Point mutations in a nanobody directed at a DUF2158 domain-containing protein

Target sequence: MHYLKMLETKMLKPADVVCLKSGGFKMTVSDSTETHAKCIWHDKEGVLHEESFSIDLLEIAESKSGMLCRPRK

Starting nanobody (VHH) sequence: QVQLQESGGGLVQAGGSLRLSCAASGSTSGILSMGWYRQAPGKEREFVATIFFSGVESYADSVKGRFTISRDNAKNTVYLQMNSLKPEDTAVYYCAVYIRNRASPSRIDLYWGQGTQVTVSS

The predicted pose of the binder on its target:
């Protein structure tokens, strides 16, 4: 069996639910590349935001429920 | 090119419940989120709840725990279950859809329904 190459988990796809590693709003991936994901969310006033983030700043959300992610310890 | 039809509004006593529905028809490809906003007389329209195509839900603080948004993807229909209604919830409730513009994909368009009246009596 060949050794596994160390791969960073960087492939996000539309409908993935992510958050910044520092926390904040849960976001939906609307589009992605190998390095960046375009993410959408609603703020507390219901305004839609769309921003592109480096995948290195993101993690898969633990759950779809609730509006916010908590920072990990 | 998107039509939104709300239904389910009406008169209810405080503490009661209502369920709103909003069906999207026409050019519904590219819907990013569907949601509910409300406007009481003399006040600005305010956010109530929304749901993304991923299933992520968002709620205004004033309705959290009392209102639940859900969707039927096959029907392009969103629902708002409103429990423990208060006189302060009296408003016209509008369905809204954020949708990616097919001709100009950097654009996101916002469409509104015509509204349904909810009246909560004490």
């Amino acid at each position: 069996m060949h050794y596994l190459k160390m791969l960073e988990t960087k492939m996000l796809k539309p409908a993935d639910v992510v958050c910044l590693k520092s926390g904040g709003f849960k976001m939906t991936v609307s589009d992605s590349t190998e390095t960046h994901a375009k993410c959408i969310w609603h703020d507390k006033e219901g305004v839609l935001h769309e921003e592109s983030f480096s995948i290195d700043l993101l993690e898969i959300a633990e759950s779809k429920s609730g509006m916010l992610c908590r920072p990990r310890k | 090119q998107v039509q939104l039809q709300e239904s389910g509004g009406g008169l209810v006593q405080a503490g009661g419940s209502l369920r709103l529905s909003c069906a999207a028809s026409g050019s519904t490809s590219g819907i990013l989120s569907m949601g509910w906003y409300r406007q009481a007389p003399g006040k600005e329209r305010e956010f109530v709840a929304t749901i993304f195509f991923s299933g992520v839900e968002s709620y205004a603080d004033s309705v959290k725990g009392r209102f639940t948004i859900s969707r039927d993807n096959a029907k392009n229909t969103v629902y708002l279950q409103m429990n423990s209604l208060k006189p302060e919830d009296t408003a016209v409730y509008y369905c809204a859809v954020y949708i990616r513009n097919r001709a100009s994909p950097s654009r996101i368009d916002l469409y509104w329904g015509q509204g349904t009246q909810v009246t909560v009596s004490s």

The site lies mostly on strands of the target, where A15, V17, T28, I40, H42, L48 and E50 face the nanobody, and extends to loop residues such as E45 and M67. All three CDRs take part, along with framework residues Y37 and F47. Numbering is sequential along each chain and follows no antibody scheme.

Every structure, and every gain, loss or lack of change described here, is a computational estimate and not a measurement. Each candidate carries one nanobody mutation and is compared with the reference, the best design up to that point, which is initially the starting sequence.

S33A, in CDR1, gives a much lower predicted affinity. In the reference, S33 forms a hydrogen bond with the target's H42. Alanine is nearly the same size but lacks the hydroxyl, and the candidate cannot be placed reliably on the target. So small a chemical change suggests that the hydrogen bond matters.

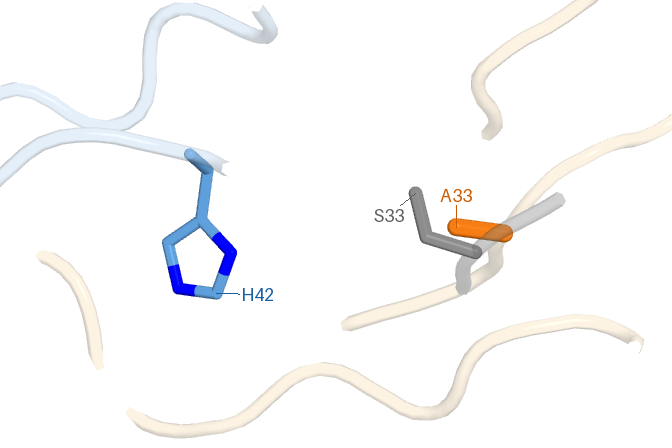
S33A beside the target's H42, with the old side chain in gray, the new one in orange and the target in blue. Here and below, any dashes link polar atoms that lie close in one sampled model; the discussion ignores those that don't recur across predictions.

With S54M, in CDR2, the nanobody is expected to be a far weaker binder. S54 sits against the target's A15 and T28, hydrogen bonds to T28, and reaches K64 through a backbone hydrogen bond. No dependable binding mode emerges with methionine, which probably adds too much length while giving up the polar group that serves T28.

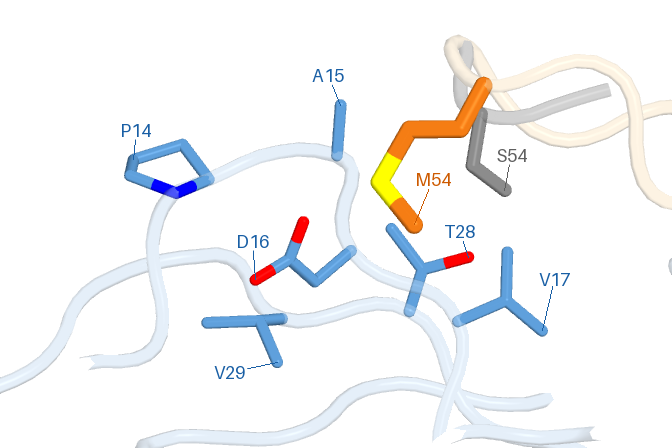
S54M laid onto the reference pose, near target residues A15, V17 and T28.

S33Y lowers predicted affinity sharply. The serine's hydrogen bond to the target's H42 gives way to an uncertain complex. Tyrosine also has a hydroxyl, but carries it at the far end of a ring, so the position appears to need that group close to the backbone.

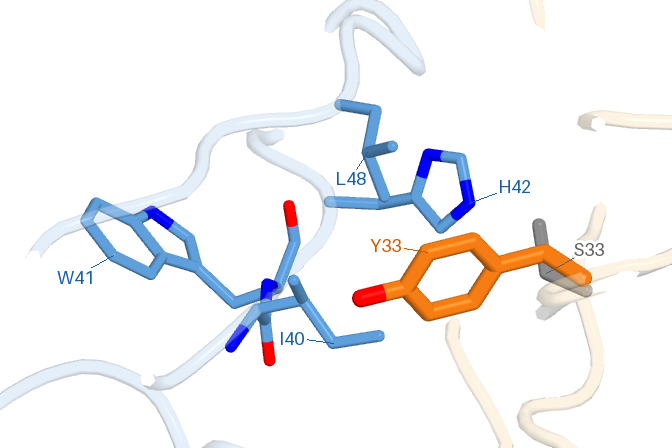
S33Y laid onto the reference pose, with target residues I40, W41, H42 and L48.

The CDR2 mutation F53M yields a weaker predicted binder. The phenylalanine ring rests on the target's A15 and T28, whereas methionine keeps T28 and trades A15 for S30. A flexible chain may cover this patch less well than a broad, nonpolar ring.

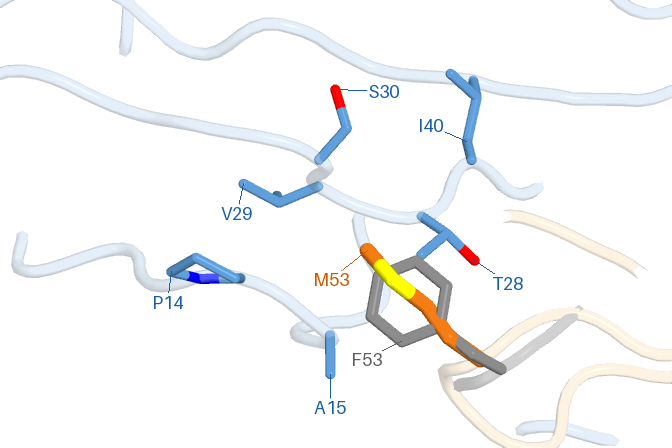
F53M among target residues A15, T28 and S30.

For F52K, also in CDR2, predicted affinity is far lower. F52 lies at the heart of the interface, touching the target's T28, I40, W41, H42 and L48. The lysine candidate has no well-defined position on the target, plausibly because it would bury a charge on a largely nonpolar surface.

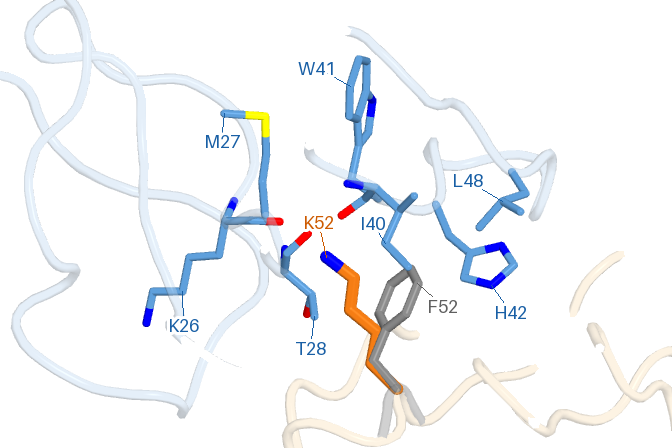
F52K laid onto the reference pose, facing target residues T28, I40, W41, H42 and L48.

S54N leaves predicted affinity about the same, and the reference is retained. Asparagine preserves the serine's contacts with the target's A15 and T28, including the T28 hydrogen bond, and bonds to the backbone of A15, while the link to K64 disappears. Elsewhere, nanobody S33 settles against H42 and Y98 bonds to the L48 backbone, but V56 leaves V17. A compact polar side chain seems adequate here, with gains and losses perhaps cancelling.

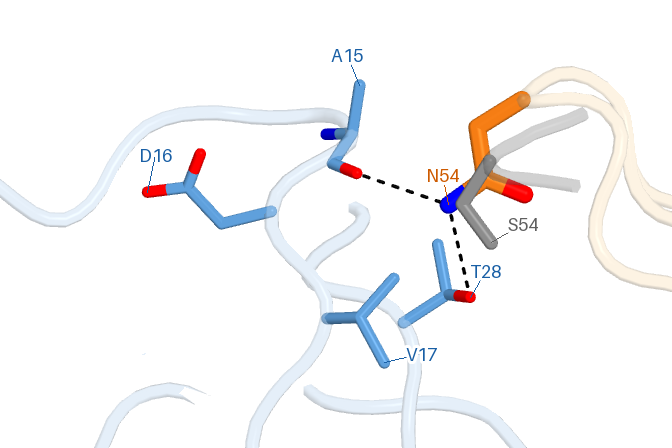
S54N with target residues A15, V17 and T28.

F52W is expected to make a much weaker binder. The phenylalanine's seat among the target's T28, I40, W41, H42 and L48 is not reproduced with any certainty. Since tryptophan remains aromatic and hydrophobic, its greater bulk is the likely difficulty.

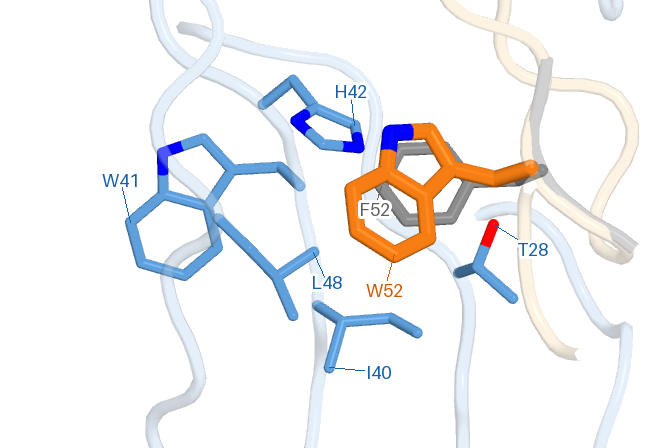
F52W laid onto the reference pose, near target residues T28, I40, H42 and L48.

Predicted affinity falls steeply with S33H. Histidine can form hydrogen bonds, yet no reliable complex is found in which it takes over the serine's bond to the target's H42. Together with the alanine and tyrosine results, this points to a need for both small size and polarity.

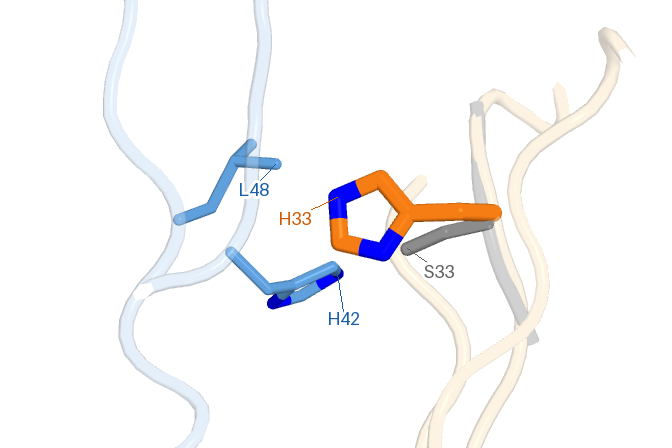
S33H laid onto the reference pose, beside target residues H42 and L48.

S54A results in a lower predicted affinity. Alanine still touches the target's A15, but the serine's contact with T28 and its hydrogen bonds to T28 and K64 are gone, and an added contact between nanobody S33 and H42 does not compensate. Because asparagine loses the K64 bond without a net penalty, the T28 interaction looks like the more important one.

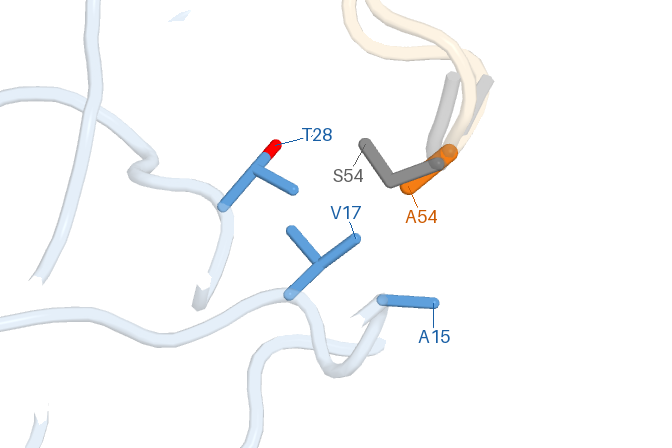
S54A with target residues A15, V17 and T28.

The candidate carrying Y98T, in CDR3, is predicted to bind far more weakly. Y98 lies against the target's H42 and L48, and with threonine the arrangement of the two proteins becomes uncertain. The short side chain presumably cannot span the space the ring fills, despite retaining a hydroxyl.

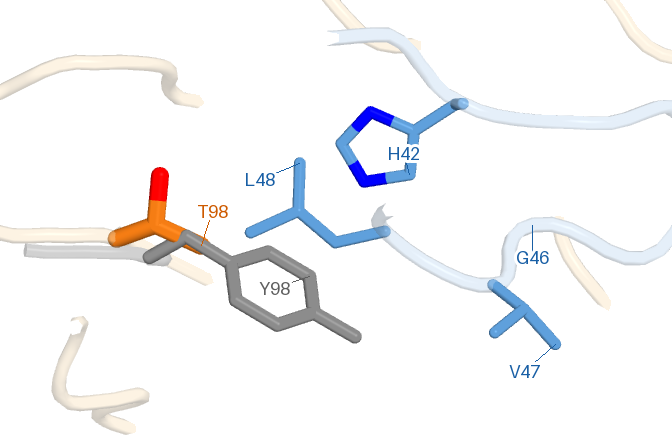
Y98T near target residues H42, G46, V47 and L48.

F53H brings a large drop in predicted affinity. Where phenylalanine sits firmly on the target's A15 and T28, histidine only grazes these residues, V29 and I40. Its ring is smaller and more polar, and the milder loss with methionine suggests that nonpolar bulk counts for more here than ring shape alone.

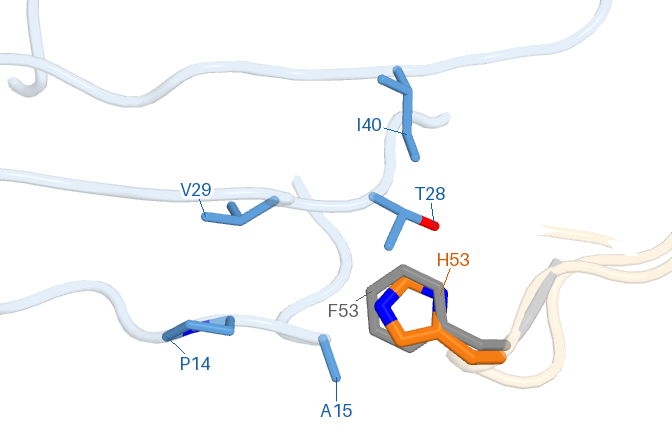
F53H among target residues A15, T28, V29 and I40.

I108T, in CDR3, makes essentially no difference to predicted affinity and is not carried forward. Threonine touches the target's L48 as isoleucine does, and nanobody F53 gains a contact with I40. Both side chains branch at the beta carbon, which may be enough to maintain the L48 contact.

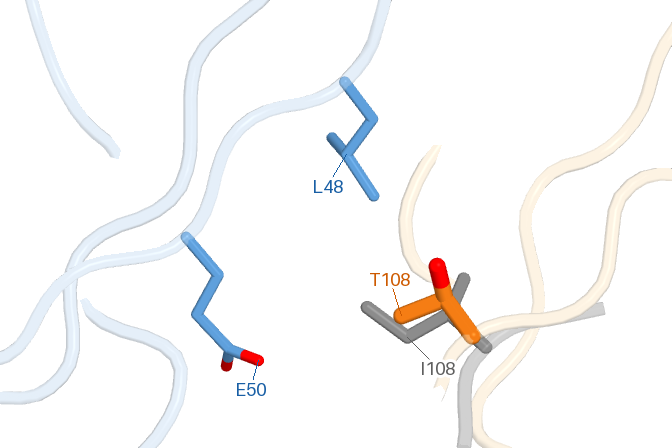
I108T beside target residues L48 and E50.

With S58G, in CDR2, predicted affinity is higher, and this candidate becomes the reference. S58 rests against the target's M67, which glycine hardly reaches. Meanwhile, nanobody F53 gains a contact with I40 and Y98 a hydrogen bond to the L48 backbone. Removing the side chain may let the nanobody settle better, although each of these new contacts also appears in a neutral candidate, so they do not fully explain the gain.

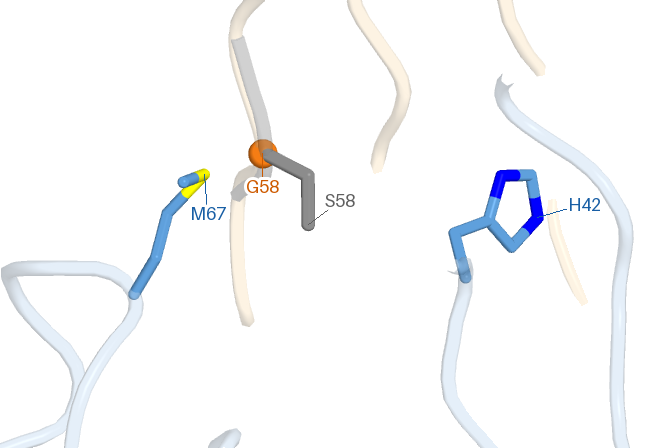
S58G with target residues H42 and M67.

T50Q, a CDR2 mutation made on the S58G background, is expected to give a far weaker binder. T50 contacts the target's H42, and the glutamine candidate adopts no trustworthy binding mode. With nanobody S33, F52 and Y98 also gathered around that histidine, there is probably little room for a longer side chain.

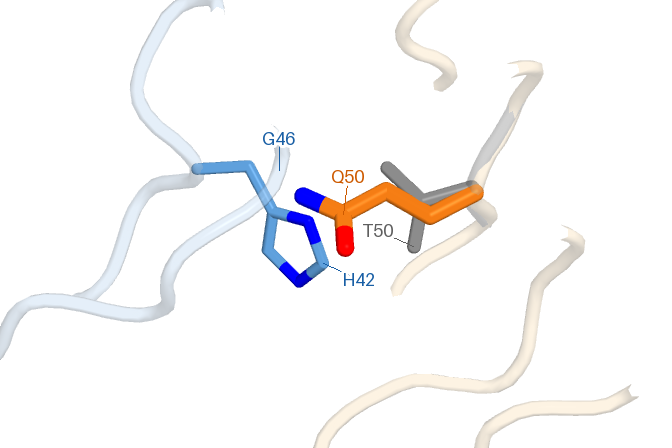
T50Q laid onto the reference pose, near target residues H42 and G46.

Y98I reduces predicted affinity greatly. In the current reference, the tyrosine touches the target's H42 and L48 and hydrogen bonds to the L48 backbone. With isoleucine the complex is poorly defined, suggesting that hydrophobicity cannot substitute for the reach and flat face of the ring.

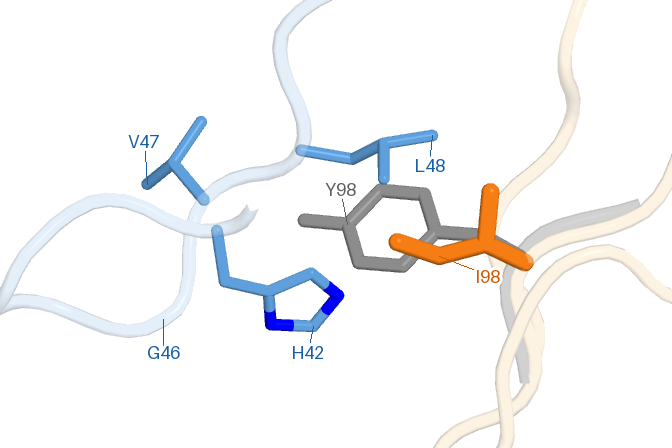
Y98I laid onto the reference pose, with target residues H42, V47 and L48.

Predicted affinity is also much lower for Y98E. No reliable placement is obtained, so nothing identifiable replaces the tyrosine's interactions with the target's H42 and L48. Glutamate would put a charge next to a leucine and cannot donate a hydrogen bond to the backbone. Threonine, isoleucine and glutamate all lack the aromatic ring, which is the simplest shared explanation.

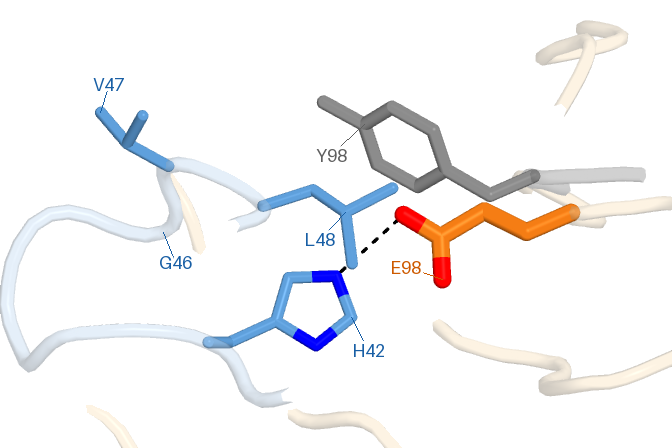
Y98E near target residues H42, G46, V47 and L48.

L32I, in CDR1, produces a far weaker predicted binder. Both isomers touch the target's I40, but the candidate loses the contacts of nanobody F53 with I40 and of I108 with E50. Branching closer to the backbone may shift the surrounding loops, though these modest changes do not readily account for so large an effect.

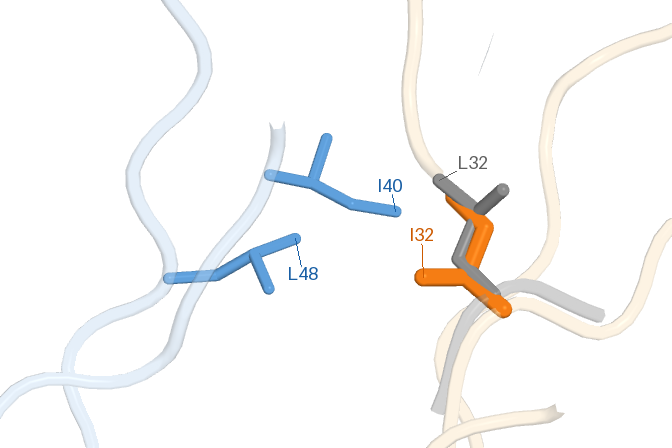
L32I beside target residues I40 and L48.

F52M is expected to be a stronger binder and becomes the reference, retaining S58G. Just before this mutation, F52 touches the target's I40, W41, H42 and L48. Methionine keeps all but W41, and nanobody Y98 loses its hydrogen bond to the L48 backbone, so the contacts alone do not explain the improvement. Being uncharged, unlike lysine, and slimmer than tryptophan or phenylalanine, methionine may simply conform better to a tight, nonpolar space.

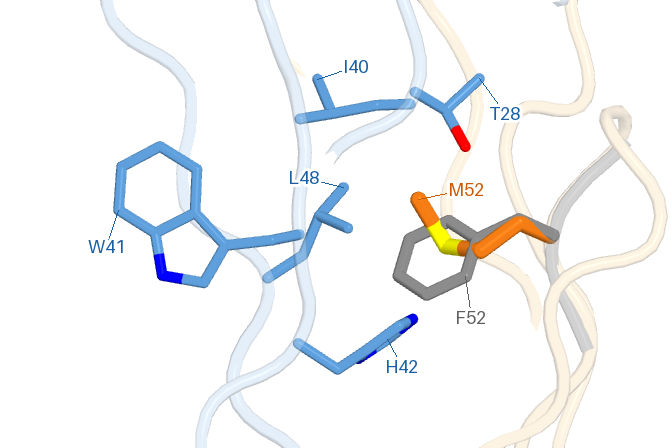
F52M among target residues I40, W41, H42 and L48.

G30N, in CDR1, leaves predicted affinity practically unchanged and is not adopted. Neither glycine nor asparagine makes a persistent contact with the target, which is consistent with a position outside the interface. Framework residue F47 gains a contact with the target's K44, to no evident benefit.

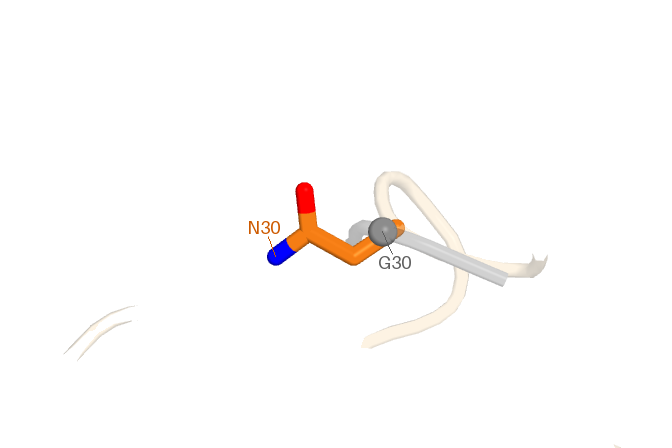
G30N, with no target residue close enough to be drawn.

The best design overall combines S58G and F52M. Its predicted affinity is much higher than that of the starting nanobody, and its interface is modelled with confidence.

Final sequence: QVQLQESGGGLVQAGGSLRLSCAASGSTSGILSMGWYRQAPGKEREFVATIMFSGVEGYADSVKGRFTISRDNAKNTVYLQMNSLKPEDTAVYYCAVYIRNRASPSRIDLYWGQGTQVTVSS

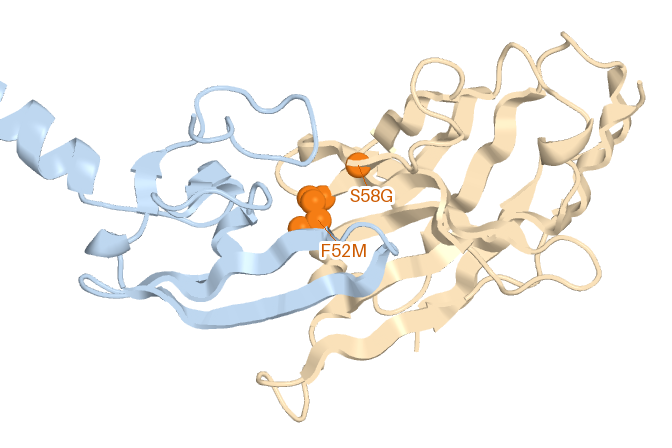
The final complex, with the target in pale blue, the nanobody in pale orange and the mutated positions 52 and 58 as orange spheres.

The predictions favor a binder that fits closely around the target's I40, H42 and L48. At nanobody position 33 they favor serine, a small hydrogen-bonding partner for H42, with a compact threonine at 50 and tyrosine at 98 lying against H42 and L48. Position 52 does best with a flexible, nonpolar methionine, and position 32 with leucine against I40. On the neighboring patch around the target's A15 and T28, the preference is for phenylalanine at 53 and a short polar residue, serine or asparagine, at 54. Glycine is preferred to serine at 58, while positions 30 and 108 tolerate the substitutions tried.

The final model also retains nanobody Y37 bonded to the target's G46 backbone, F47 against E45 and G46, V56 against V17, and R100 in a salt bridge with E50, though close to the like-charged K38. These positions are not varied, so their importance is untested. The changes predicted to weaken binding, and thus to be avoided, are added bulk at 33, 50 or 52, a charge at 52, loss of hydrogen-bonding ability at 33 or 54, replacement of the ring at 98, a smaller or more polar side chain at 53, and isoleucine at 32.